The target is a Mur ligase C-terminal domain-containing protein from Bacteroidota. Its binding site spans helices, strands and loops, with a patch of hydrophobic side chains among charged and polar ones. The binder is a nanobody, numbered sequentially like the target rather than by an antibody scheme. All structures and binding outcomes here are computed, not measured.

Target sequence: MTHNADSTVYTDFAHAPSKVMATLAAIKEQNSGKHIIACLELHTYSSLSPNFLPQYKNTLNLADKAIVFYSKHASEIKRLETLKDHEIKSAFNRADLVVAKTKEDLETFFGFRLNNTIVVFMSSGNFDNLDIKKLSATIIN

Starting nanobody: QVQLQESGGGLVQAGGSLRLSCAASGSISSANWTTWYRQAPGKQREWVATMAPGGKTVYASSVEGRFTLSRDNAKNTVYLQMNSLKPEDTAVYYCNLFDSSGDYWGQGTQVTVSS

Here is the predicted structure of the unmutated complex.
Amino acid sequence: MTHNADSTVYTDFAHAPSKVMATLAAIKEQNSGKHIIACLELHTYSSLSPNFLPQYKNTLNLADKAIVFYSKHASEIKRLETLKDHEIKSAFNRADLVVAKTKEDLETFFGFRLNNTIVVFMSSGNFDNLDIKKLSATIIN
Amino acid sequence: QVQLQESGGGLVQAGGSLRLSCAASGSISSANWTTWYRQAPGKQREWVATMAPGGKTVYASSVEGRFTLSRDNAKNTVYLQMNSLKPEDTAVYYCNLFDSSGDYWGQGTQVTVSS
Repeated sequence: MTHNADSTVYTDFAHAPSKVMATLAAIKEQNSGKHIIACLELHTYSSLSPNFLPQYKNTLNLADKAIVFYSKHASEIKRLETLKDHEIKSAFNRADLVVAKTKEDLETFFGFRLNNTIVVFMSSGNFDNLDIKKLSATIIN
Repeated sequence: QVQLQESGGGLVQAGGSLRLSCAASGSISSANWTTWYRQAPGKQREWVATMAPGGKTVYASSVEGRFTLSRDNAKNTVYLQMNSLKPEDTAVYYCNLFDSSGDYWGQGTQVTVSS
């Protein structure tokens, strides 16, 4: 856990739908009044499957901003058909969900200091080798 | 402290166009999240569109293809171009800006689309 007086960055291995929901609930309970940004990587064969993806319905609803990381690299390595942004948004039942496709997208989204904010990175992977320590330092400094 | 002011609302006939502006006063980062919401009388506030840092945009399905976000960093202003307006677009439109200094809301601008 990394934080300044107003902001904290969490990293969590939570990637299954029930674990994602439980993690956000715990964070919101502990951080009343803060802006919550959730960033979930779709990395496993299950989470990248159209048949499984709808199990994520409403799991991100406690976050004020919801980002899903879905890398073409992960799909290509696993030889899976590429999901469309609208399929991901529909599965999560969250119209304002932002889909990030590269670590550069995430570096841009989080490339500045935040106040009164909780950022939660949730993944069983590493966001295509994203330097989360460096990004966390930027967010809290 | 940042202050936001929406402008550009008004009365327009169905099929018409309006451009809403969300102007920020004070010191803001060009790296920000800017979001438009709308609220019709008796309804819950509805998300319309978001521009993420770096310029990536996301639109509600009800407005996609008709509404376009753009930004003028020199003027600290985000625009919502609204084309092919329908009576169901009638609402007060609110701008929200989230950056390194805080989470800011404007007071809203009325859009009325007559049939």

At the start, the binder's CDR1 loop sets Ala31 against target Phe112, and Trp33 against target Lys65, Ile67 and Phe109. CDR2 covers target Val98, Thr108, Phe109 and Phe112, while CDR3 contributes Phe98 and Ser100. Each trial alters the template, the best design so far, and its swaps carry forward only if they improve on it.

Trial 1 swaps alanine 31 to tyrosine and serine 100 to threonine. Relative to the template, the pair makes a far poorer predicted binder. Binder Ala31 lay against target Phe112, and the Ser100 backbone hydrogen-bonded to target Asn115. The variant cannot be placed reliably, so crowding by the much larger tyrosine is only a guess.

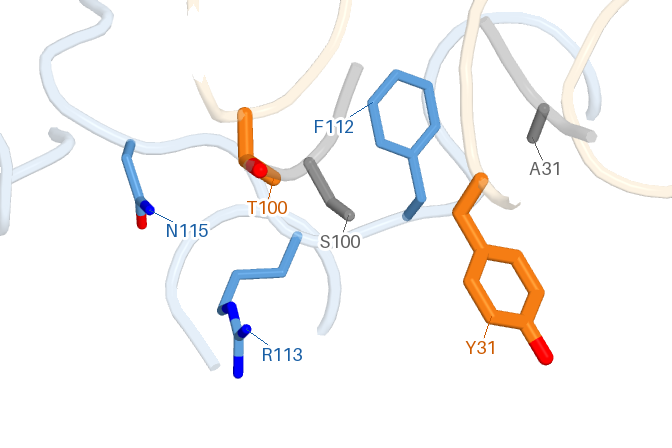
Alanine 31 to tyrosine and serine 100 to threonine, with old side chains in gray, new ones in orange, and target Phe112, Arg113 and Asn115 in blue. In every panel, a dashed line is a polar contact in that particular model; the description keeps to bonds found in a majority of the models.

Trial 2 changes lysine 56 to tyrosine in CDR2 and serine 100 to tryptophan. On this prediction, binding would be weaker. Tyrosine keeps lysine's contacts with target Val98, Phe109 and the Val99 backbone, and tryptophan keeps the backbone bond to target Asn115. The rings find no new partners, but the contacts don't explain the decline.

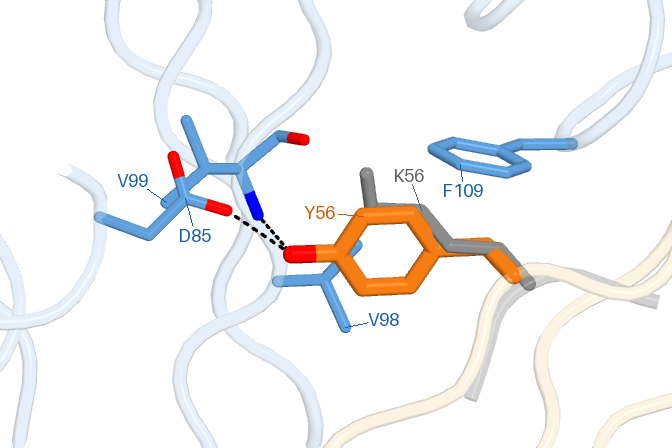
Lysine 56 to tyrosine, with target Asp85, Val98, Val99 and Phe109.

In trial 3, the variant with alanine 52 to leucine in CDR2 and serine 101 to threonine in CDR3 is predicted to perform worse than the template. Leucine reaches target Thr108 as well as Phe109, while threonine loses serine's faint touch on target Asn115. The binder shifts, and its Trp33 trades target Ile67 for Ile37 and Phe112. With other contacts also coming and going, neither swap can be singled out.

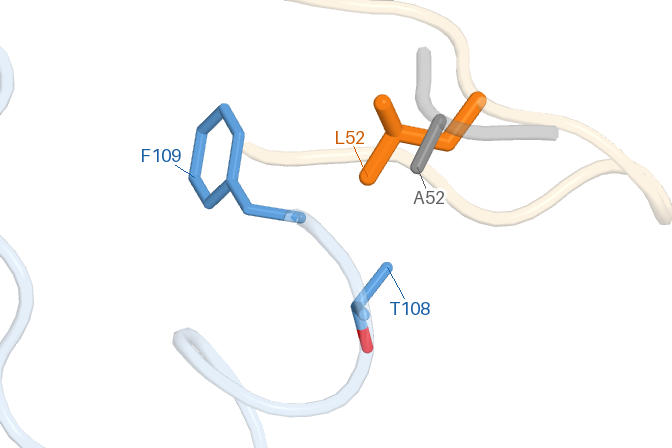
Alanine 52 to leucine beside target Thr108 and Phe109, with the old binder laid onto the new pose.

Trial 4 pairs valine 58 to threonine in CDR2 with serine 100 to alanine, which is expected to hinder binding. Valine rested on target Val98, whereas threonine hydrogen-bonds to target Lys89. Alanine preserves the backbone bond to target Asn115, but binder Phe98 loses target Ile37. One polar contact may not repay the lost hydrophobic packing.

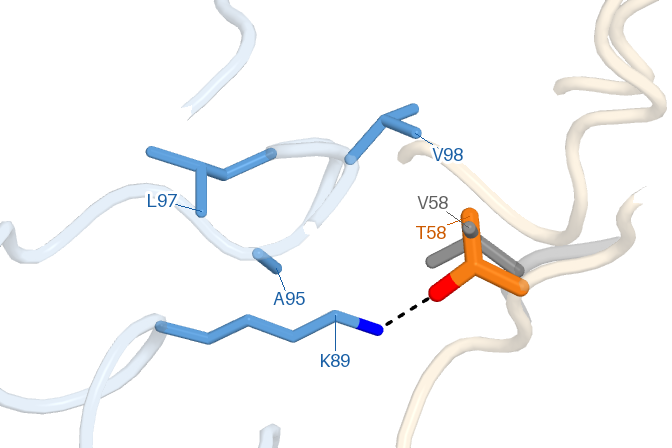
Valine 58 to threonine, with target Lys89, Ala95, Leu97 and Val98.

Trial 5 swaps alanine 31 to phenylalanine and, in CDR3, aspartate 99 to leucine, making a much poorer binder in the model. Binder Ala31 sat against target Phe112, which Asp99 only grazed. Larger hydrophobic groups might seem suited to that ring, but no dependable pose emerges to show what they do.

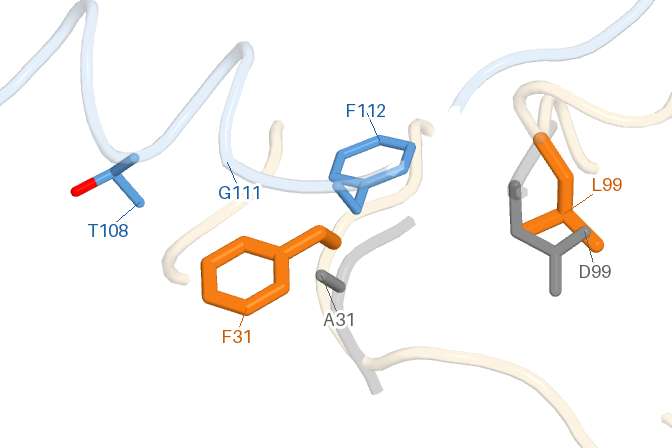
Alanine 31 to phenylalanine and aspartate 99 to leucine, laid onto the earlier pose beside target Thr108, Gly111 and Phe112.

Trial 6 changes glycine 54 to asparagine in CDR2 and aspartate 103 to proline in CDR3. As computed, binding would be far weaker. Where glycine skimmed target Thr108, asparagine meets target Thr108 and Phe109 and hydrogen-bonds to Asp105. Proline loses aspartate's light contact with target His35, and binder Phe98 leaves target Ile37. Both swaps restrict the backbone, which could outweigh the added contacts.

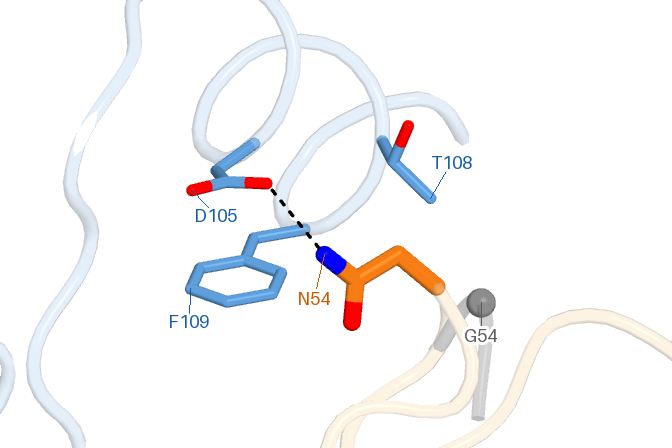
Glycine 54 to asparagine, with target Asp105, Thr108 and Phe109.

In trial 7, the variant with tryptophan 33 to phenylalanine and CDR2's proline 53 to tyrosine is predicted to perform far worse. Binder Trp33 spanned target Lys65, Ile67 and Phe109, and Pro53 lay on target Thr108, Phe109 and Phe112. The new pose is uncertain, though shrinking one side chain while enlarging the other could spoil their shared fit.

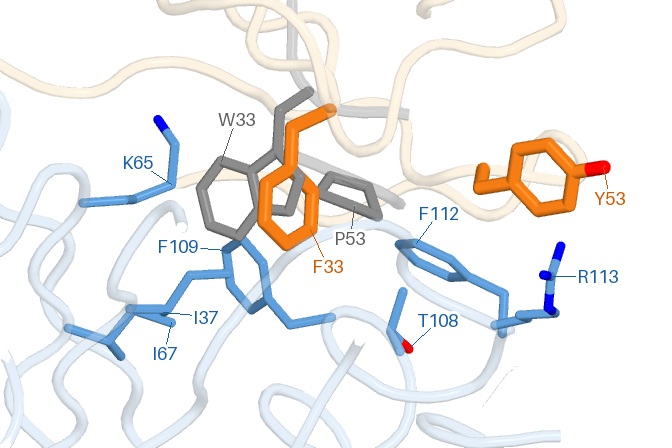
Tryptophan 33 to phenylalanine and proline 53 to tyrosine, with target Lys65, Ile67, Thr108, Phe109 and Phe112.

Trial 8 combines alanine 31 to tyrosine with aspartate 99 to leucine, which greatly hinders modelled binding. The binder shifts, and both positions leave target Phe112: tyrosine has no lasting partner, and leucine just brushes target His35. Every aromatic tried at binder position 31 has now accompanied a large drop, suggesting limited room, though none came alone.

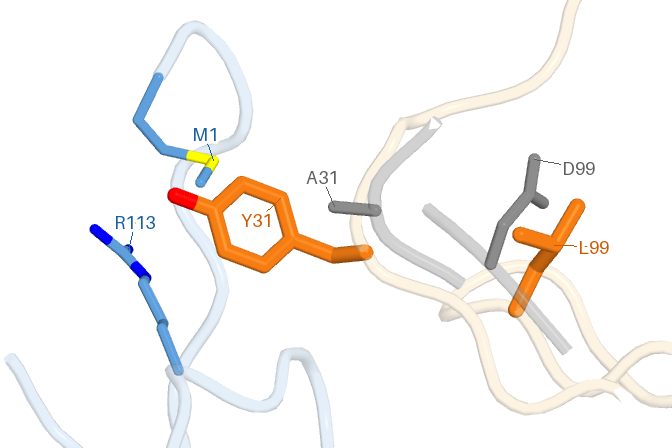
Alanine 31 to tyrosine and aspartate 99 to leucine, with target Met1 and Arg113 and the old binder laid onto the new pose.

Trial 9 swaps tryptophan 33 to tyrosine and valine 58 to isoleucine. The result is a far poorer predicted binder than the template. It docks differently, with tyrosine touching target Phe109 and bonding to its backbone, but missing target Lys65 and Ile67. Isoleucine gives up target Val98 for glancing contacts with Val99 and Asp105. Even conservative swaps can rearrange an interface.

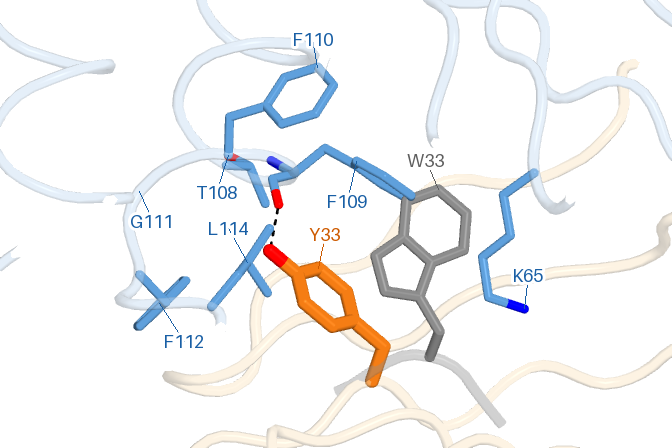
Tryptophan 33 to tyrosine, with target Lys65, Phe109, Phe110 and Phe112.

Trial 10 changes tryptophan 33 to phenylalanine and valine 58 to methionine. On this prediction, binding would be much weaker. No trustworthy pose shows what becomes of their contacts around target Phe109 and Val98. A smaller ring at binder position 33 has now fared badly with three different partners, hinting that tryptophan's broad indole matters.

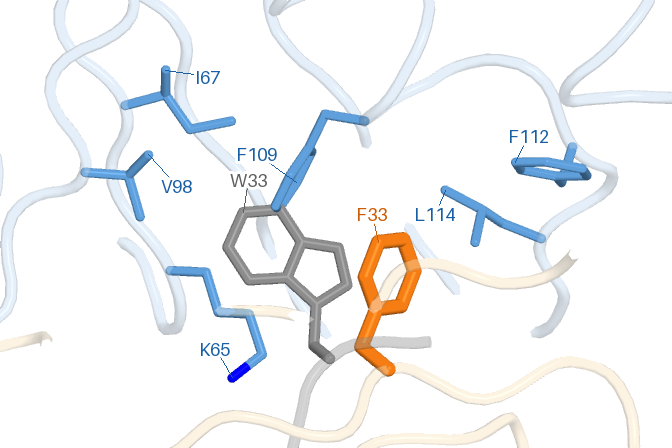
Tryptophan 33 to phenylalanine, with target Lys65, Ile67, Val98 and Phe109.

In trial 11, the variant with alanine 52 to leucine and glycine 54 to lysine is predicted to perform better than the template. Leucine again adds target Thr108 to Phe109, while lysine loses glycine's slight touch on Thr108 and finds no stable partner. The binder shifts, so that its Trp33 gains target Ile37, Phe110 and a hydrogen bond to the Phe109 backbone.

That closer fit may outweigh several losses, including binder Lys56's bond to target Val99. Leucine was also present in trial 3, so its companion swap evidently matters. Both swaps enter the template.

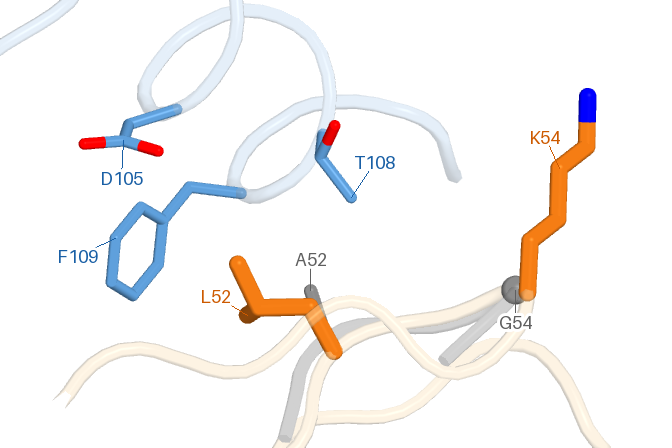
Alanine 52 to leucine and glycine 54 to lysine beside target Asp105, Thr108 and Phe109, with the old binder laid onto the new pose.

Trial 12 pairs tyrosine 59 to glycine in CDR2 with phenylalanine 98 to tryptophan, which is expected to hinder binding severely. Binder Tyr59 hardly reached target Asp85, while Phe98 nestled among target His35, Ile37, Lys65 and Leu114. The variant's placement is unresolved. Tryptophan may be too bulky here, or glycine may loosen the binder's fold.

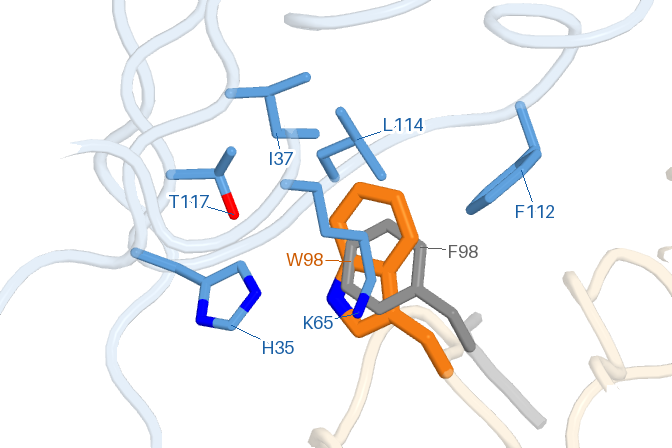
Phenylalanine 98 to tryptophan, with target His35, Ile37, Lys65 and Leu114.

Trial 13 swaps tryptophan 33 to isoleucine and leucine 52 to glutamine, making a far poorer binder in the model. Both old side chains lay on target Phe109, and no reliable pose remains. Isoleucine lacks tryptophan's flat surface and side-chain hydrogen-bond donor, and glutamine is polar, so either could suit this hydrophobic patch badly.

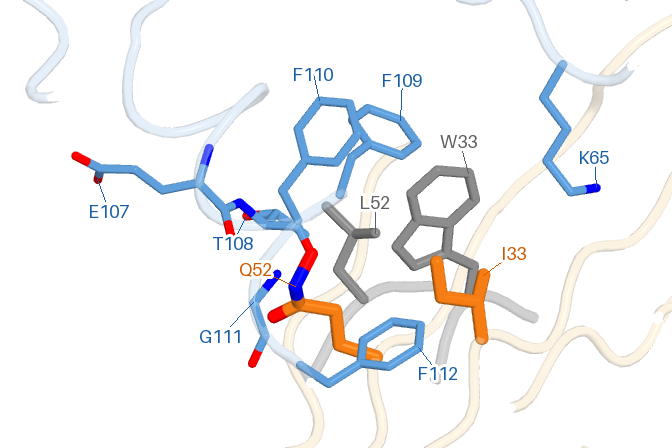
Tryptophan 33 to isoleucine and leucine 52 to glutamine, with target Lys65, Thr108, Phe109, Phe110 and Phe112.

Trial 14 changes valine 58 to leucine and phenylalanine 98 to leucine. As computed, binding would be stronger. In the shifted template, binder Val58 only skimmed target Val99, Asp105 and Phe109, and the longer leucine settles onto Phe109. Binder Leu98 keeps target Lys65 but gives up His35, Ile37 and Leu114. Better reach at 58 or less crowding at 98 could explain the gain. Both swaps carry forward.

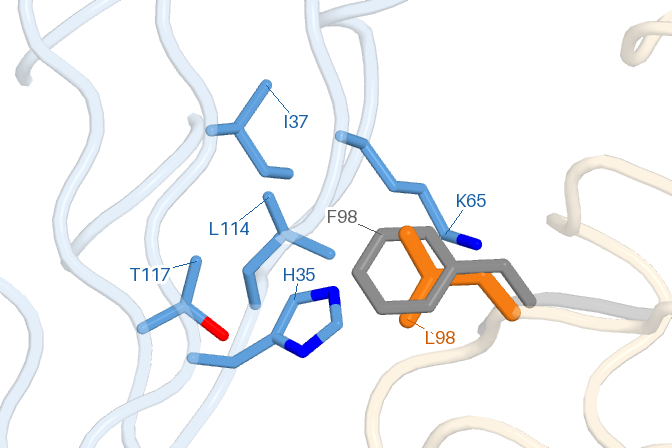
Phenylalanine 98 to leucine, with target His35, Ile37, Lys65 and Leu114.

In trial 15, the variant with proline 53 to threonine and aspartate 103 to threonine is predicted to perform far worse. Binder position 53 still meets target Phe112. Binder Asp103, however, leaned on target His35 and formed a salt bridge with target Lys65, and its replacement merely grazes His35. The lost charge pair is a plausible cause, despite a new hydrogen bond from binder Tyr37 to that lysine.

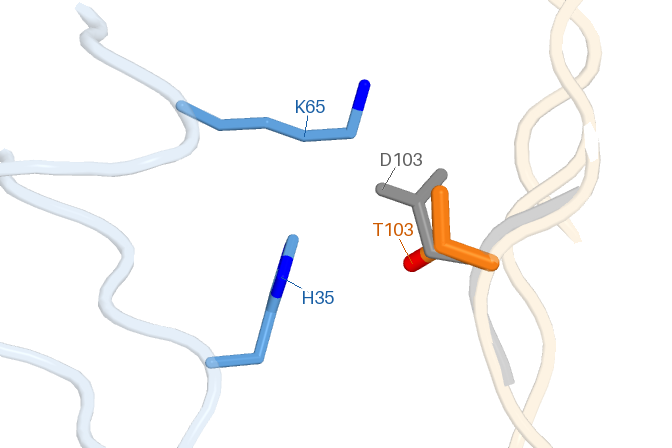
Aspartate 103 to threonine, with target His35 and Lys65.

Trial 16 combines serine 100 to threonine with glycine 102 to serine, both in CDR3, which hinders modelled binding. Threonine retains backbone bonding to target Asn115 and adds packing and a hydrogen bond with target Arg113. Binder position 102 has no consistent partner before or after. These contacts don't account for the loss, though the loop may need glycine's flexibility.

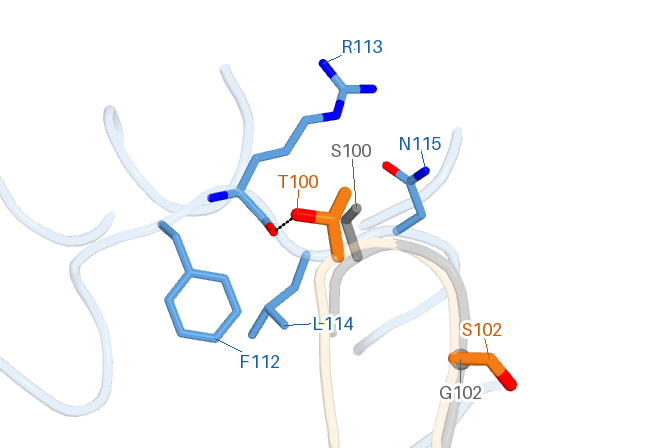
Serine 100 to threonine and glycine 102 to serine, with target Phe112, Arg113, Leu114 and Asn115.

Trial 17 swaps proline 53 to isoleucine and serine 100 to aspartate. Relative to the template, this makes a better predicted binder. Isoleucine extends proline's contact with target Phe112 to Thr108 and Gly111. Aspartate keeps backbone bonding to target Asn115 and forms a salt bridge with target Arg113, while binder Lys56 gains another with target Glu104. Wider packing and matched charges probably share the credit, and both swaps join the template.

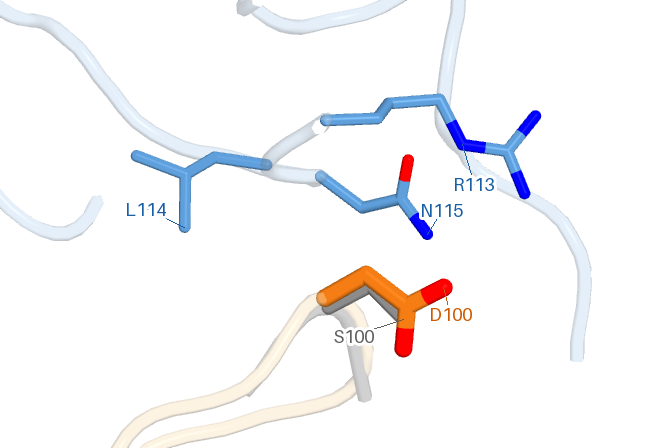
Serine 100 to aspartate, with target Arg113, Leu114 and Asn115.

Trial 18 changes tryptophan 33 to glutamate and aspartate 100 to tryptophan. On this prediction, binding would be far weaker. The binder docks differently, with glutamate leaving the hydrophobic patch for target Ser46, Ser49 and Phe52. Tryptophan lands by target Pro17, Ser18, Met21 and Gln55, without the bridge to Arg113. The cost of burying a charge and losing a salt bridge likely disfavors the old pose.

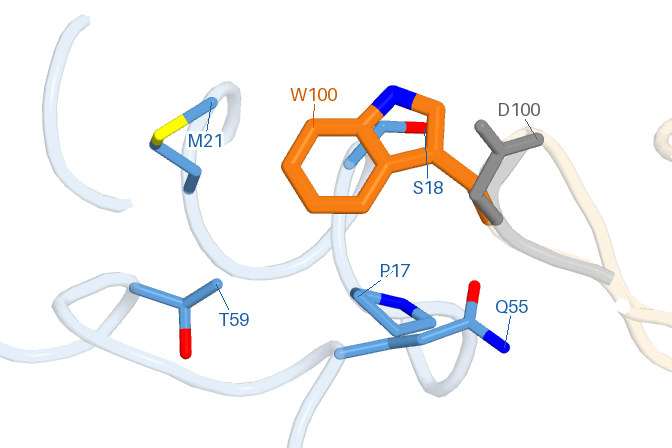
Aspartate 100 to tryptophan beside target Pro17, Ser18, Met21 and Gln55, with the old binder laid onto the new pose.

The best design overall is that of trial 17, which is predicted to bind far better than the start and has a confidently modelled interface. It carries Leu52, Ile53, Lys54, Leu58, Leu98 and Asp100.

Final nanobody: QVQLQESGGGLVQAGGSLRLSCAASGSISSANWTTWYRQAPGKQREWVATMLIKGKTLYASSVEGRFTLSRDNAKNTVYLQMNSLKPEDTAVYYCNLLDDSGDYWGQGTQVTVSS

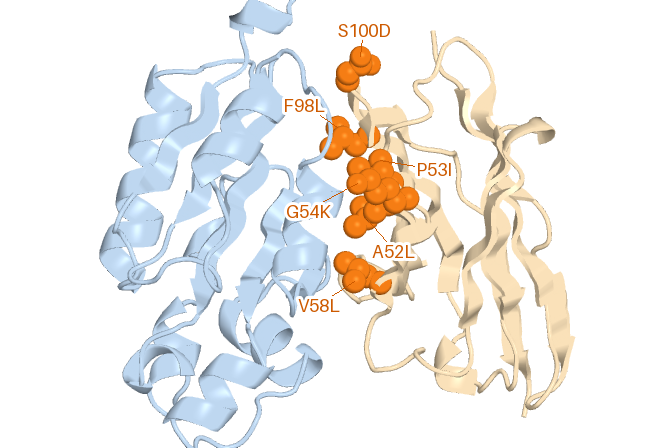
The whole final complex, with the target in pale blue, the binder in pale orange and side chains that differ from the start as orange spheres.

What does this target want? The predictions favor a hydrophobic center built on binder Trp33, which lies among target Ile37, Lys65, Phe109, Phe110 and Phe112 and bonds to the Phe109 backbone. Around it they favor aliphatic side chains: binder Leu52 and Leu58 on target Phe109, Ile53 and the small Ala31 on target Phe112, and Leu98 against target Lys65 and, in the final model, Leu114.

At the rim they favor complementary charges, with binder Asp100 facing target Arg113, Asp103 facing target Lys65, and Lys56 facing target Glu104 and Asp105. Backbone hydrogen bonds add support, linking binder position 100 to target Asn115, and the framework from Gln44 to Trp47 to the target loop around Ala95 and Asp96.

Because swaps came in pairs, lessons about single positions remain inferences. With that caution, the predictions argue against replacing binder Trp33 or Asp103, putting aromatics at binder positions 31, 53, 56 or 100, or enlarging position 98 to tryptophan. They favor keeping the central tryptophan, fitting medium-sized hydrophobic side chains around it, and pairing the charges at the edge.